# Fitting a minibinder to a DUF3870 domain-containing protein

A single glutamate near the start of a target helix meets five residues of the starting binder. It belongs to a DUF3870 domain-containing protein from Fusobacteriaceae, in a site that also offers hydrophobic side chains and several lysines.

Target sequence: MKEKYIVGTAKTSIDNAITKNYNSFFVGFIIDENGKILDVEASAILKITNDFIKKIFVGKDFIKDFEEISSIILKNYLGSSQKSIIVAYKDAIKKYNQSAN

Starting minibinder, 89 residues: GLSPEEAEEAEINANAEAVAPFLEEDVEEAREWKREAEVGTPAERRELLKQAREMFDVFVALSARSAKNPNVKRLHKQFAQVIEEIAQQ

Predicted starting complex, target first:
């Protein structure tokens, strides 16, 4: 199989006085052998959120388009997970590069 | 409208604005690795140095389109300096 599946994580802080709970935000990527993003899905509740995320990412280069994708997210993704998507995406790239060694 | 040179500069600066906060976080993470290396065993220091160098390669790749921007250049220099400081321990 030539495709790769990579998951990036962004931890969010929780004001929870009872337990030490983390909310983690995940973004999964399917990438072809050329580094093209074939599919993406975040741990967002709403389907329309993931439909919009797919419009931003699918068809772009996983590493080379990081700056462009981040700019689009900052400009056009007006949800509370805006920064979390970019952090999780960056984490996925770091994991991808570690696995290539 | 904008000349080709002005349009290129605007694109470089817009890319820099998008990524700079995340690059700043990476520099701070590298500084934490330096502090860990200062109190670690020789084997731990070697592993942290390897990790810092690998992260620097990603850092450069993620900022390639904005590399000419002065703020991004400053962040590149800061990260490279941290790597040298780890290596000199």
């Amino acid at each position: 199989m030539k495709e790769k599946y990579i998951v990036g994580t962004a931890k969010t802080s929780i004001d929870n006085a009872i337990t030490k709970n983390y909310n983690s935000f995940f973004v999964g990527f399917i990438i072809d052998e050329n580094g093209k993003i074939l599919d993406v899905e975040a741990s967002a509740i709403l389907k329309i959120t993931n439909d919009f995320i797919k419009k931003i990412f699918v068809g772009k280069d996983f590493i080379k388009d990081f700056e462009e994708i981040s700019s689009i997210i900052l400009k056009n993704y007006l949800g509370s997970s805006q920064k979390s998507i970019i952090v999780a995406y960056k984490d996925a790239i770091k994991k991808y590069n570690q696995s290539a060694n | 409208g904008l000349s080709p040179e002005e349009a290129e500069e605007a694109e470089i600066n817009a890319n820099a604005e998008a990524v700079a906060p995340f690059l700043e976080e990476d520099v701070e993470e590298a500084r934490e690795w330096k502090r860990e290396a200062e109190v670690g065993t020789p084997a731990e220091r070697r592993e942290l140095l390897k990790q810092a160098r690998e992260m620097f390669d990603v850092f450069v790749a993620l900022s390639a389109r904005s590399a000419k921007n002065p703020n991004v250049k400053r962040l590149h220099k800061q990260f490279a300096q941290v790597i040298e400081e780890i290596a000199q321990q």

All structures here are computed, and each effect on binding is a judgment drawn from a model's assessment of the interface, not a measurement. Each variant alters the parent sequence, meaning the best binder so far. Target residues are always marked as such; all others belong to the binder.

## N15->H and E25->Q

What happens when the first helix takes both N15->H and E25->Q?

Prediction: The variant is predicted to bind much more weakly. In the parent sequence, N15 rests against target E67, the central glutamate, and E25 forms a salt bridge with target K83. The variant has no reliable modelled placement, and neither change can be blamed alone.

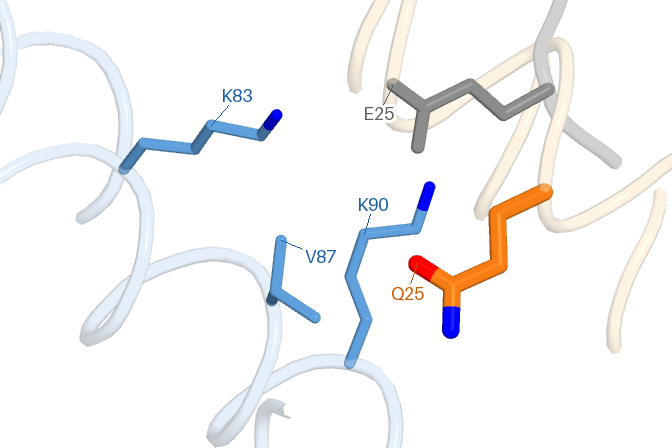
E25->Q beside target K83, V87 and K90, with the old side chain gray, the new one orange and target residues blue. Dashes in these pictures mark polar contacts in a single prediction; a bond that most other predictions lack is treated as absent in the text.

## E25->Y

How does E25->Y fare, putting an aromatic ring in place of an acid?

Prediction: Weaker binding is expected. Tyrosine cannot form the salt bridge to target K83, and its bulk may be awkward here, though where this variant sits is uncertain.

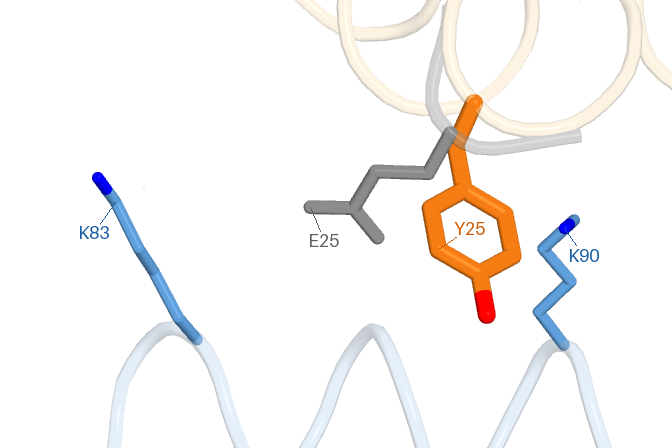
E25->Y with target K83 and K90.

## E29->F and A64->T

What follows from E29->F in the first helix and A64->T in a loop?

Prediction: Together they are predicted to weaken binding. E29 pairs with target K94, while the backbone of A64 hydrogen-bonds to target E67. Phenylalanine removes a charge and threonine adds a branch beside the backbone, but without a dependable complex the cause stays open.

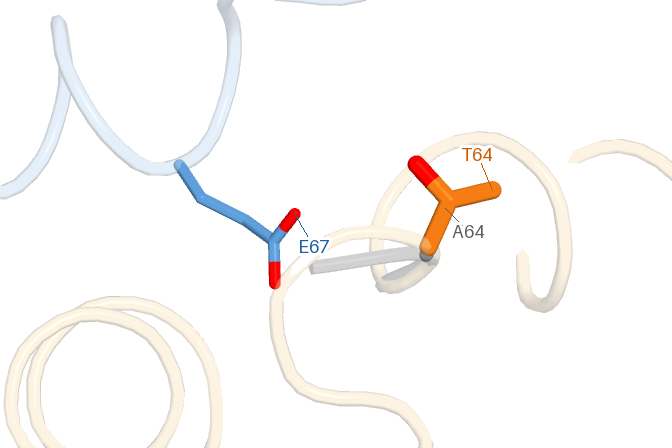
A64->T with target E67.

## F22->Y

Does adding a hydroxyl through F22->Y matter?

Prediction: Modelled binding stays about the same. F22, in the first helix, lies against target K83, I86, V87 and K90. Tyrosine keeps all but the first and adds a backbone hydrogen bond with target K90, so either ring seems to serve here. The parent sequence retains F22.

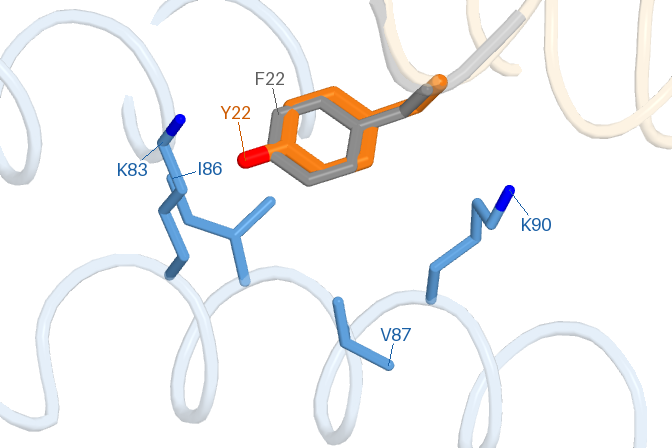
F22->Y among target K83, I86, V87 and K90.

## A64->M

What does the longer side chain of A64->M do in the loop?

Prediction: The variant is expected to bind about as tightly as before. Alanine's backbone hydrogen bond to target E67 gives way to a glancing contact, and methionine apparently finds little to hold. A64 stays.

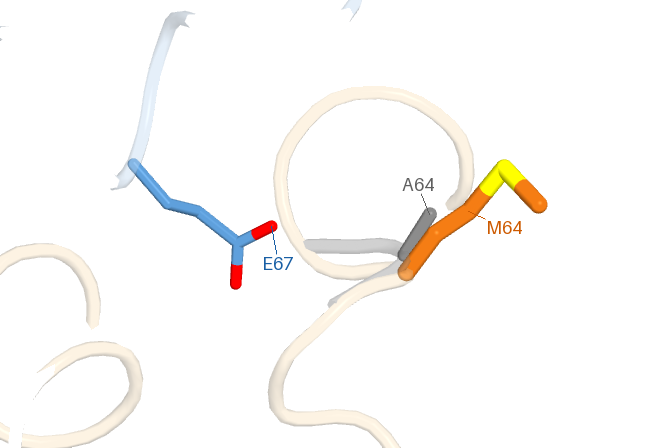
A64->M with target E67.

## A18->W

How does the interface respond to A18->W in the first helix?

Prediction: This variant is predicted to bind far more weakly. The small alanine sits against target S70 and S71. Tryptophan probably cannot fit where the helices approach so closely, although no trustworthy placement emerges to confirm this.

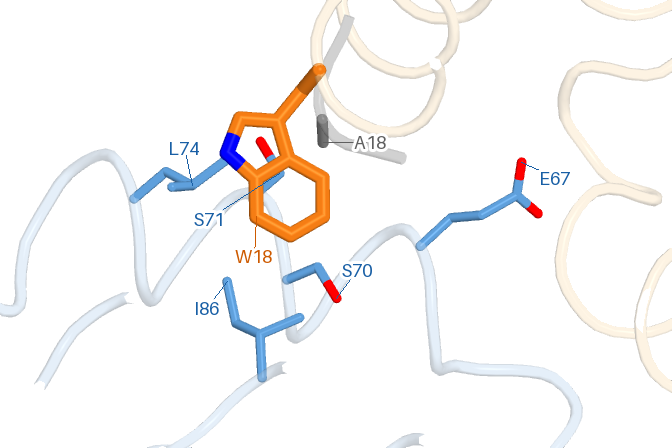
A18->W overlaid on the parent sequence's pose, with target E67, S70, S71, L74 and I86.

## N15->D

What if N15->D adds a charge while preserving shape?

Prediction: Computed binding is weaker. Neutral N15 touches target E67, with target E68 nearby, so aspartate may be repelled by these acids. Its own contacts cannot be established.

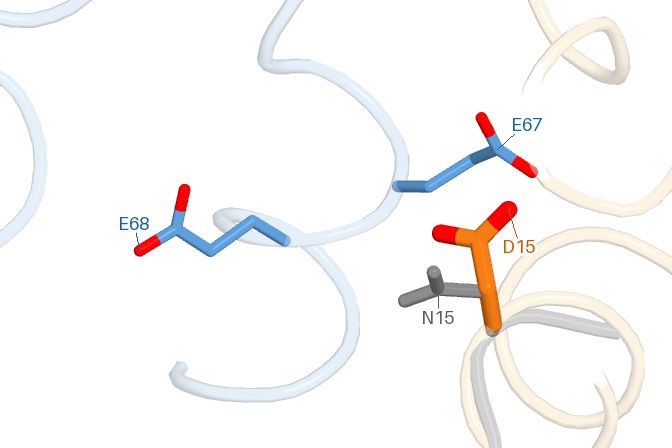
N15->D overlaid on the parent sequence's pose, with target E67 and E68.

## L62->I

What comes of moving a side-chain branch with L62->I in the second helix?

Prediction: The variant is predicted to bind much more tightly, and it becomes the parent sequence. Both isomers contact target F66, K90 and I93, so those partners alone do not explain the gain. Elsewhere, N15 gains a hydrogen bond to target S71 and contact with target E68, while V19, F22 and V58 each lose a contact. The binder may settle slightly differently, even though this brings E11 near the similarly charged target E68.

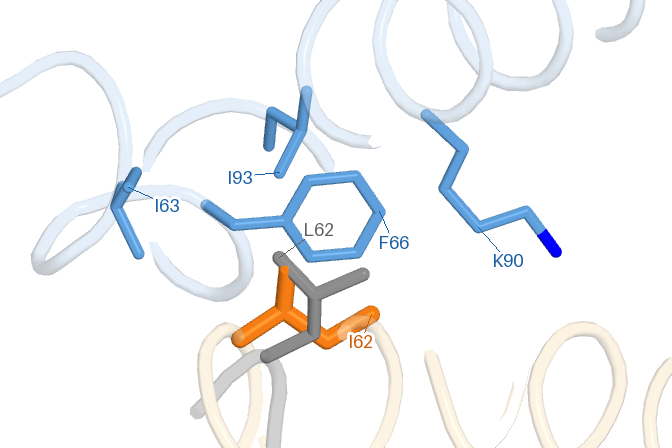
L62->I among target I63, F66, K90 and I93.

## V58->Q

One helical turn away, what does V58->Q do?

Prediction: Much weaker binding is expected. Valine leans on target K94; glutamine also reaches target I93 and hydrogen-bonds to the backbone of target K90. However, N15 loses its bond to target S71. The longer, polar side chain may gain local contacts at the expense of the overall fit.

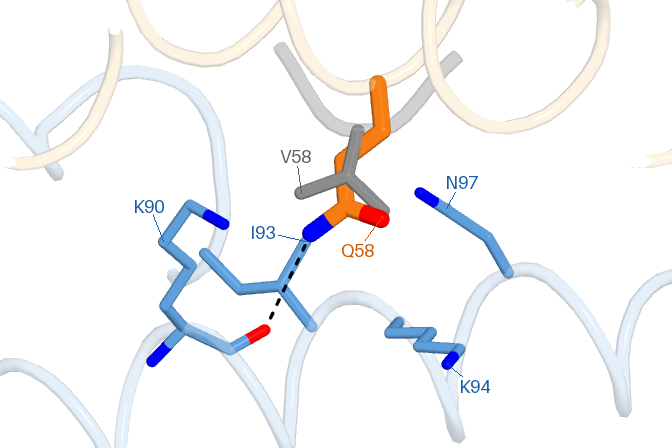
V58->Q with target K90, I93, K94 and N97.

## D26->A and D57->Y

What is the effect of replacing two acids through D26->A and D57->Y?

Prediction: Modelled binding weakens sharply. D26, in the first helix, forms a salt bridge with target K90, whereas D57, in the second, only grazes target N97. Losing the bridge is a plausible cause, but the changes are not separated and the variant cannot be placed reliably.

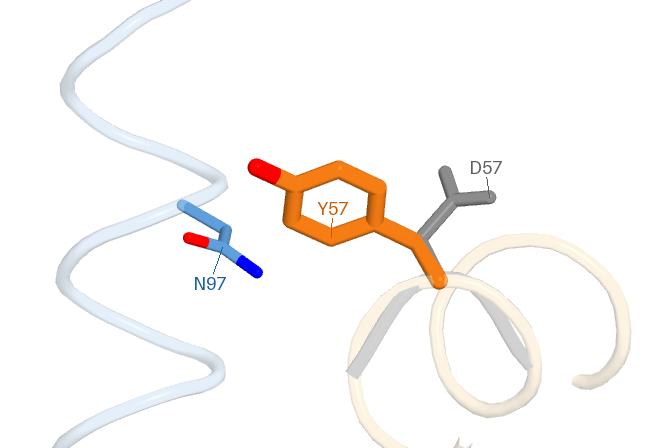
D57->Y overlaid on the parent sequence's pose, with target N97.

## I62->M

How does the unbranched side chain of I62->M compare?

Prediction: Little changes in predicted binding, and I62 stays. Methionine covers the same target F66, K90 and I93. Branching therefore seems unnecessary, and leucine's poorer showing may reflect its particular shape.

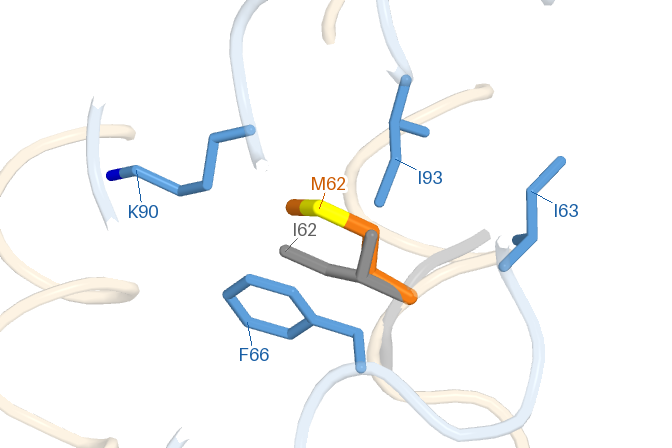
I62->M among target I63, F66, K90 and I93.

## N15->R and S66->L

What happens around the central glutamate with N15->R and the loop change S66->L?

Prediction: The variant is predicted to bind far more weakly. Arginine gains a salt bridge to target E67 but gives up asparagine's hydrogen bond to target S71. Leucine touches target E67 without serine's hydrogen bond to it. The new charge pair apparently fails to offset the losses, though either change could be responsible.

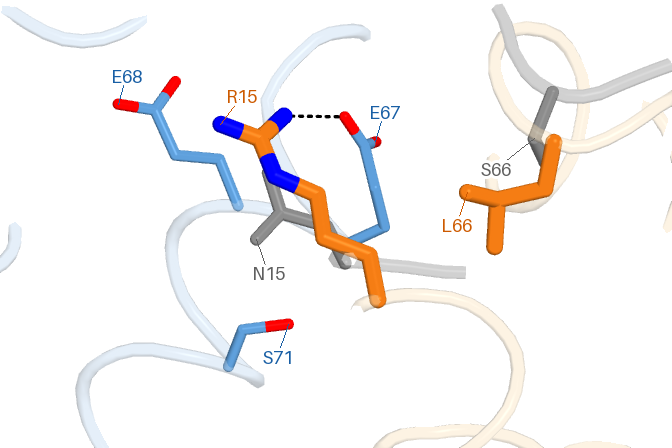
N15->R and S66->L with target E67, E68 and S71.

## E25->K

What does reversing a charge with E25->K bring?

Prediction: Binding is computed to be weaker. The bridge to target K83 disappears, the new lysine finds no lasting partner, and N15 loses its bond to target S71. Repulsion between the lysines may shift the helix.

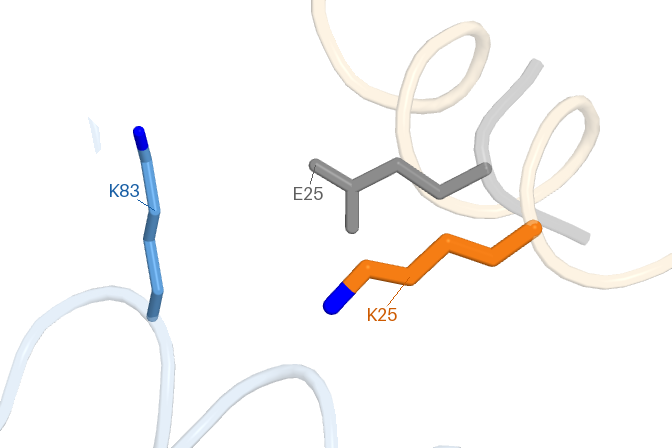
E25->K with target K83.

## L2->E and F22->Y

How does F22->Y behave alongside L2->E, near the start of the chain?

Prediction: A large drop in binding is predicted. Position 2 has no lasting target contact either way. The ring at 22 trades target L74 for target V87, and N15 loses its bond to target S71. F22->Y alone is neutral in the starting binder, so the cause could be L2->E, the different parent sequence, or both.

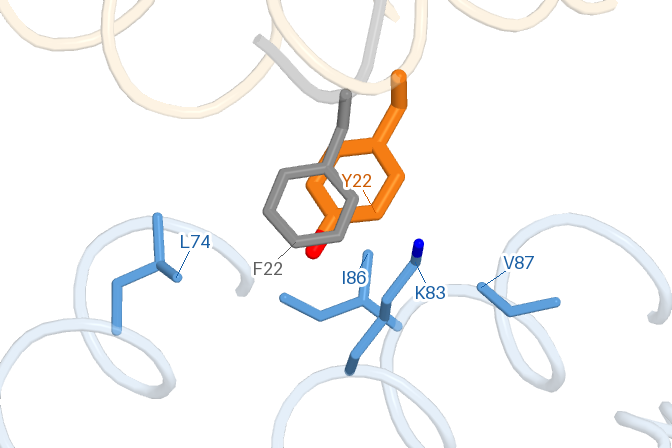
F22->Y among target L74, K83, I86 and V87.

## L23->Y and E54->N

What results from L23->Y in the first helix and E54->N in the second?

Prediction: This variant is predicted to bind more tightly, and both changes carry forward. Leucine only brushes target E67, whereas tyrosine lies against it and forms a hydrogen bond, a good use of a hydroxyl beside an acid. At 54, a hydrogen bond to target Q98 fades to a faint contact. Tyrosine looks the likelier contributor, but no variant isolates it.

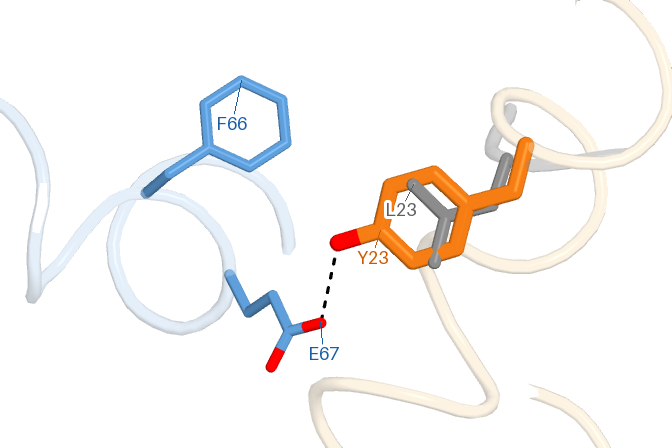
L23->Y with target F66 and E67.

## E11->D and S66->R

How do E11->D and S66->R suit the target's acidic patch?

Prediction: The pair is expected to bind much more weakly. Shortening E11 withdraws it from target E68, and arginine replaces serine's hydrogen bond to target E67 with a salt bridge. Both look favorable, so these contacts do not explain the result. I62 does lose touch with target K90, which may signal a disturbed fit.

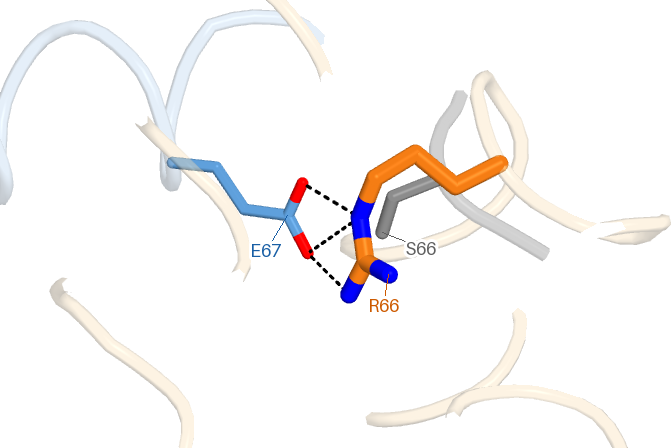
S66->R with target E67.

## E25->A

What if E25->A trims the side chain to a methyl group?

Prediction: Computed binding is essentially unchanged, and E25 stays. Alanine loses the bridge to target K83 and makes no steady replacement. The bridge thus seems dispensable, suggesting that tyrosine and lysine suffer for what they add, bulk or positive charge.

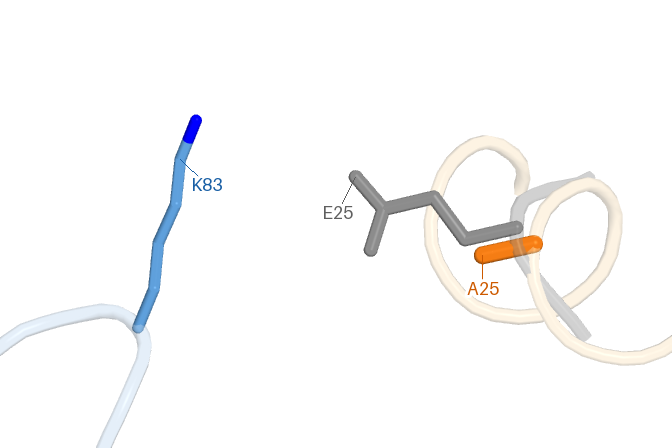
E25->A with target K83.

## N54->H

Does the ring introduced by N54->H make a difference?

Prediction: The variant is predicted to bind about equally well, so N54 remains. Asparagine scarcely reaches target Q98, while histidine contacts target K94, N97 and Q98 and hydrogen-bonds to that lysine's backbone. Extra contacts need not mean tighter predicted binding.

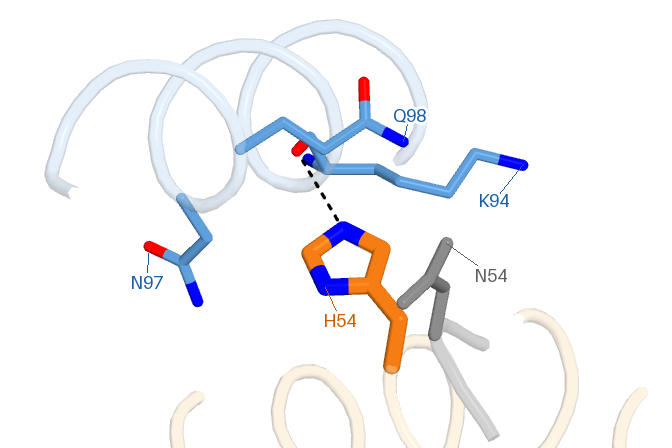
N54->H with target K94, N97 and Q98.

## M55->S

What follows when M55->S puts a small polar residue in the second helix?

Prediction: Tighter binding is predicted, and the change is kept. Methionine has no steady target contact in this parent sequence, but serine hydrogen-bonds to target K94. F22 and D26 gain contacts with target K90, and Y23 with target F66, while N15 leaves target E68. The smaller side chain may let the helices sit more snugly.

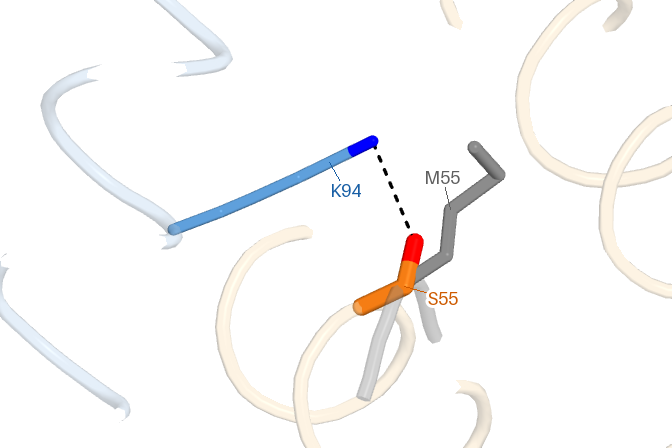
M55->S with target K94.

## What this target wants from a binder

The best design overall carries L23->Y, E54->N, M55->S and L62->I. It is predicted to bind much more tightly than the start, with a confidently modelled interface.

Final sequence: GLSPEEAEEAEINANAEAVAPFYEEDVEEAREWKREAEVGTPAERRELLKQARNSFDVFVAISARSAKNPNVKRLHKQFAQVIEEIAQQ

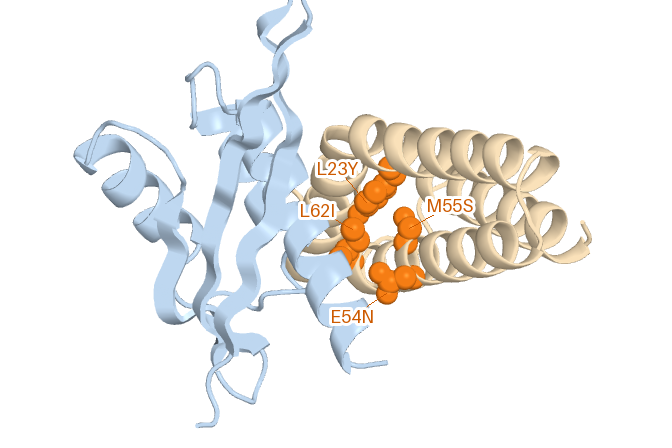
The final complex, with the target pale blue, the binder pale orange and side chains that differ from the start as orange spheres.

The predictions favor isoleucine or methionine at 62 against target F66 and I93, compact valine at 58, and phenylalanine at 22 against target L74, I86 and V87. Around target E67 and S71, they favor neutral hydrogen-bonding residues: N15, Y23 and S66, although the last two are tested only in paired changes. Target K90 and K94 are met by the acids D26 and E29 and by a small hydroxyl at 55.

The predictions argue against bulk at 18, an acid at 15, glutamine at 58, and tyrosine or lysine at 25, where alanine is tolerated. Variants carrying arginine at 15 or 66 also fare poorly despite new salt bridges, which suggests that the fit of the whole interface matters more than any added contact.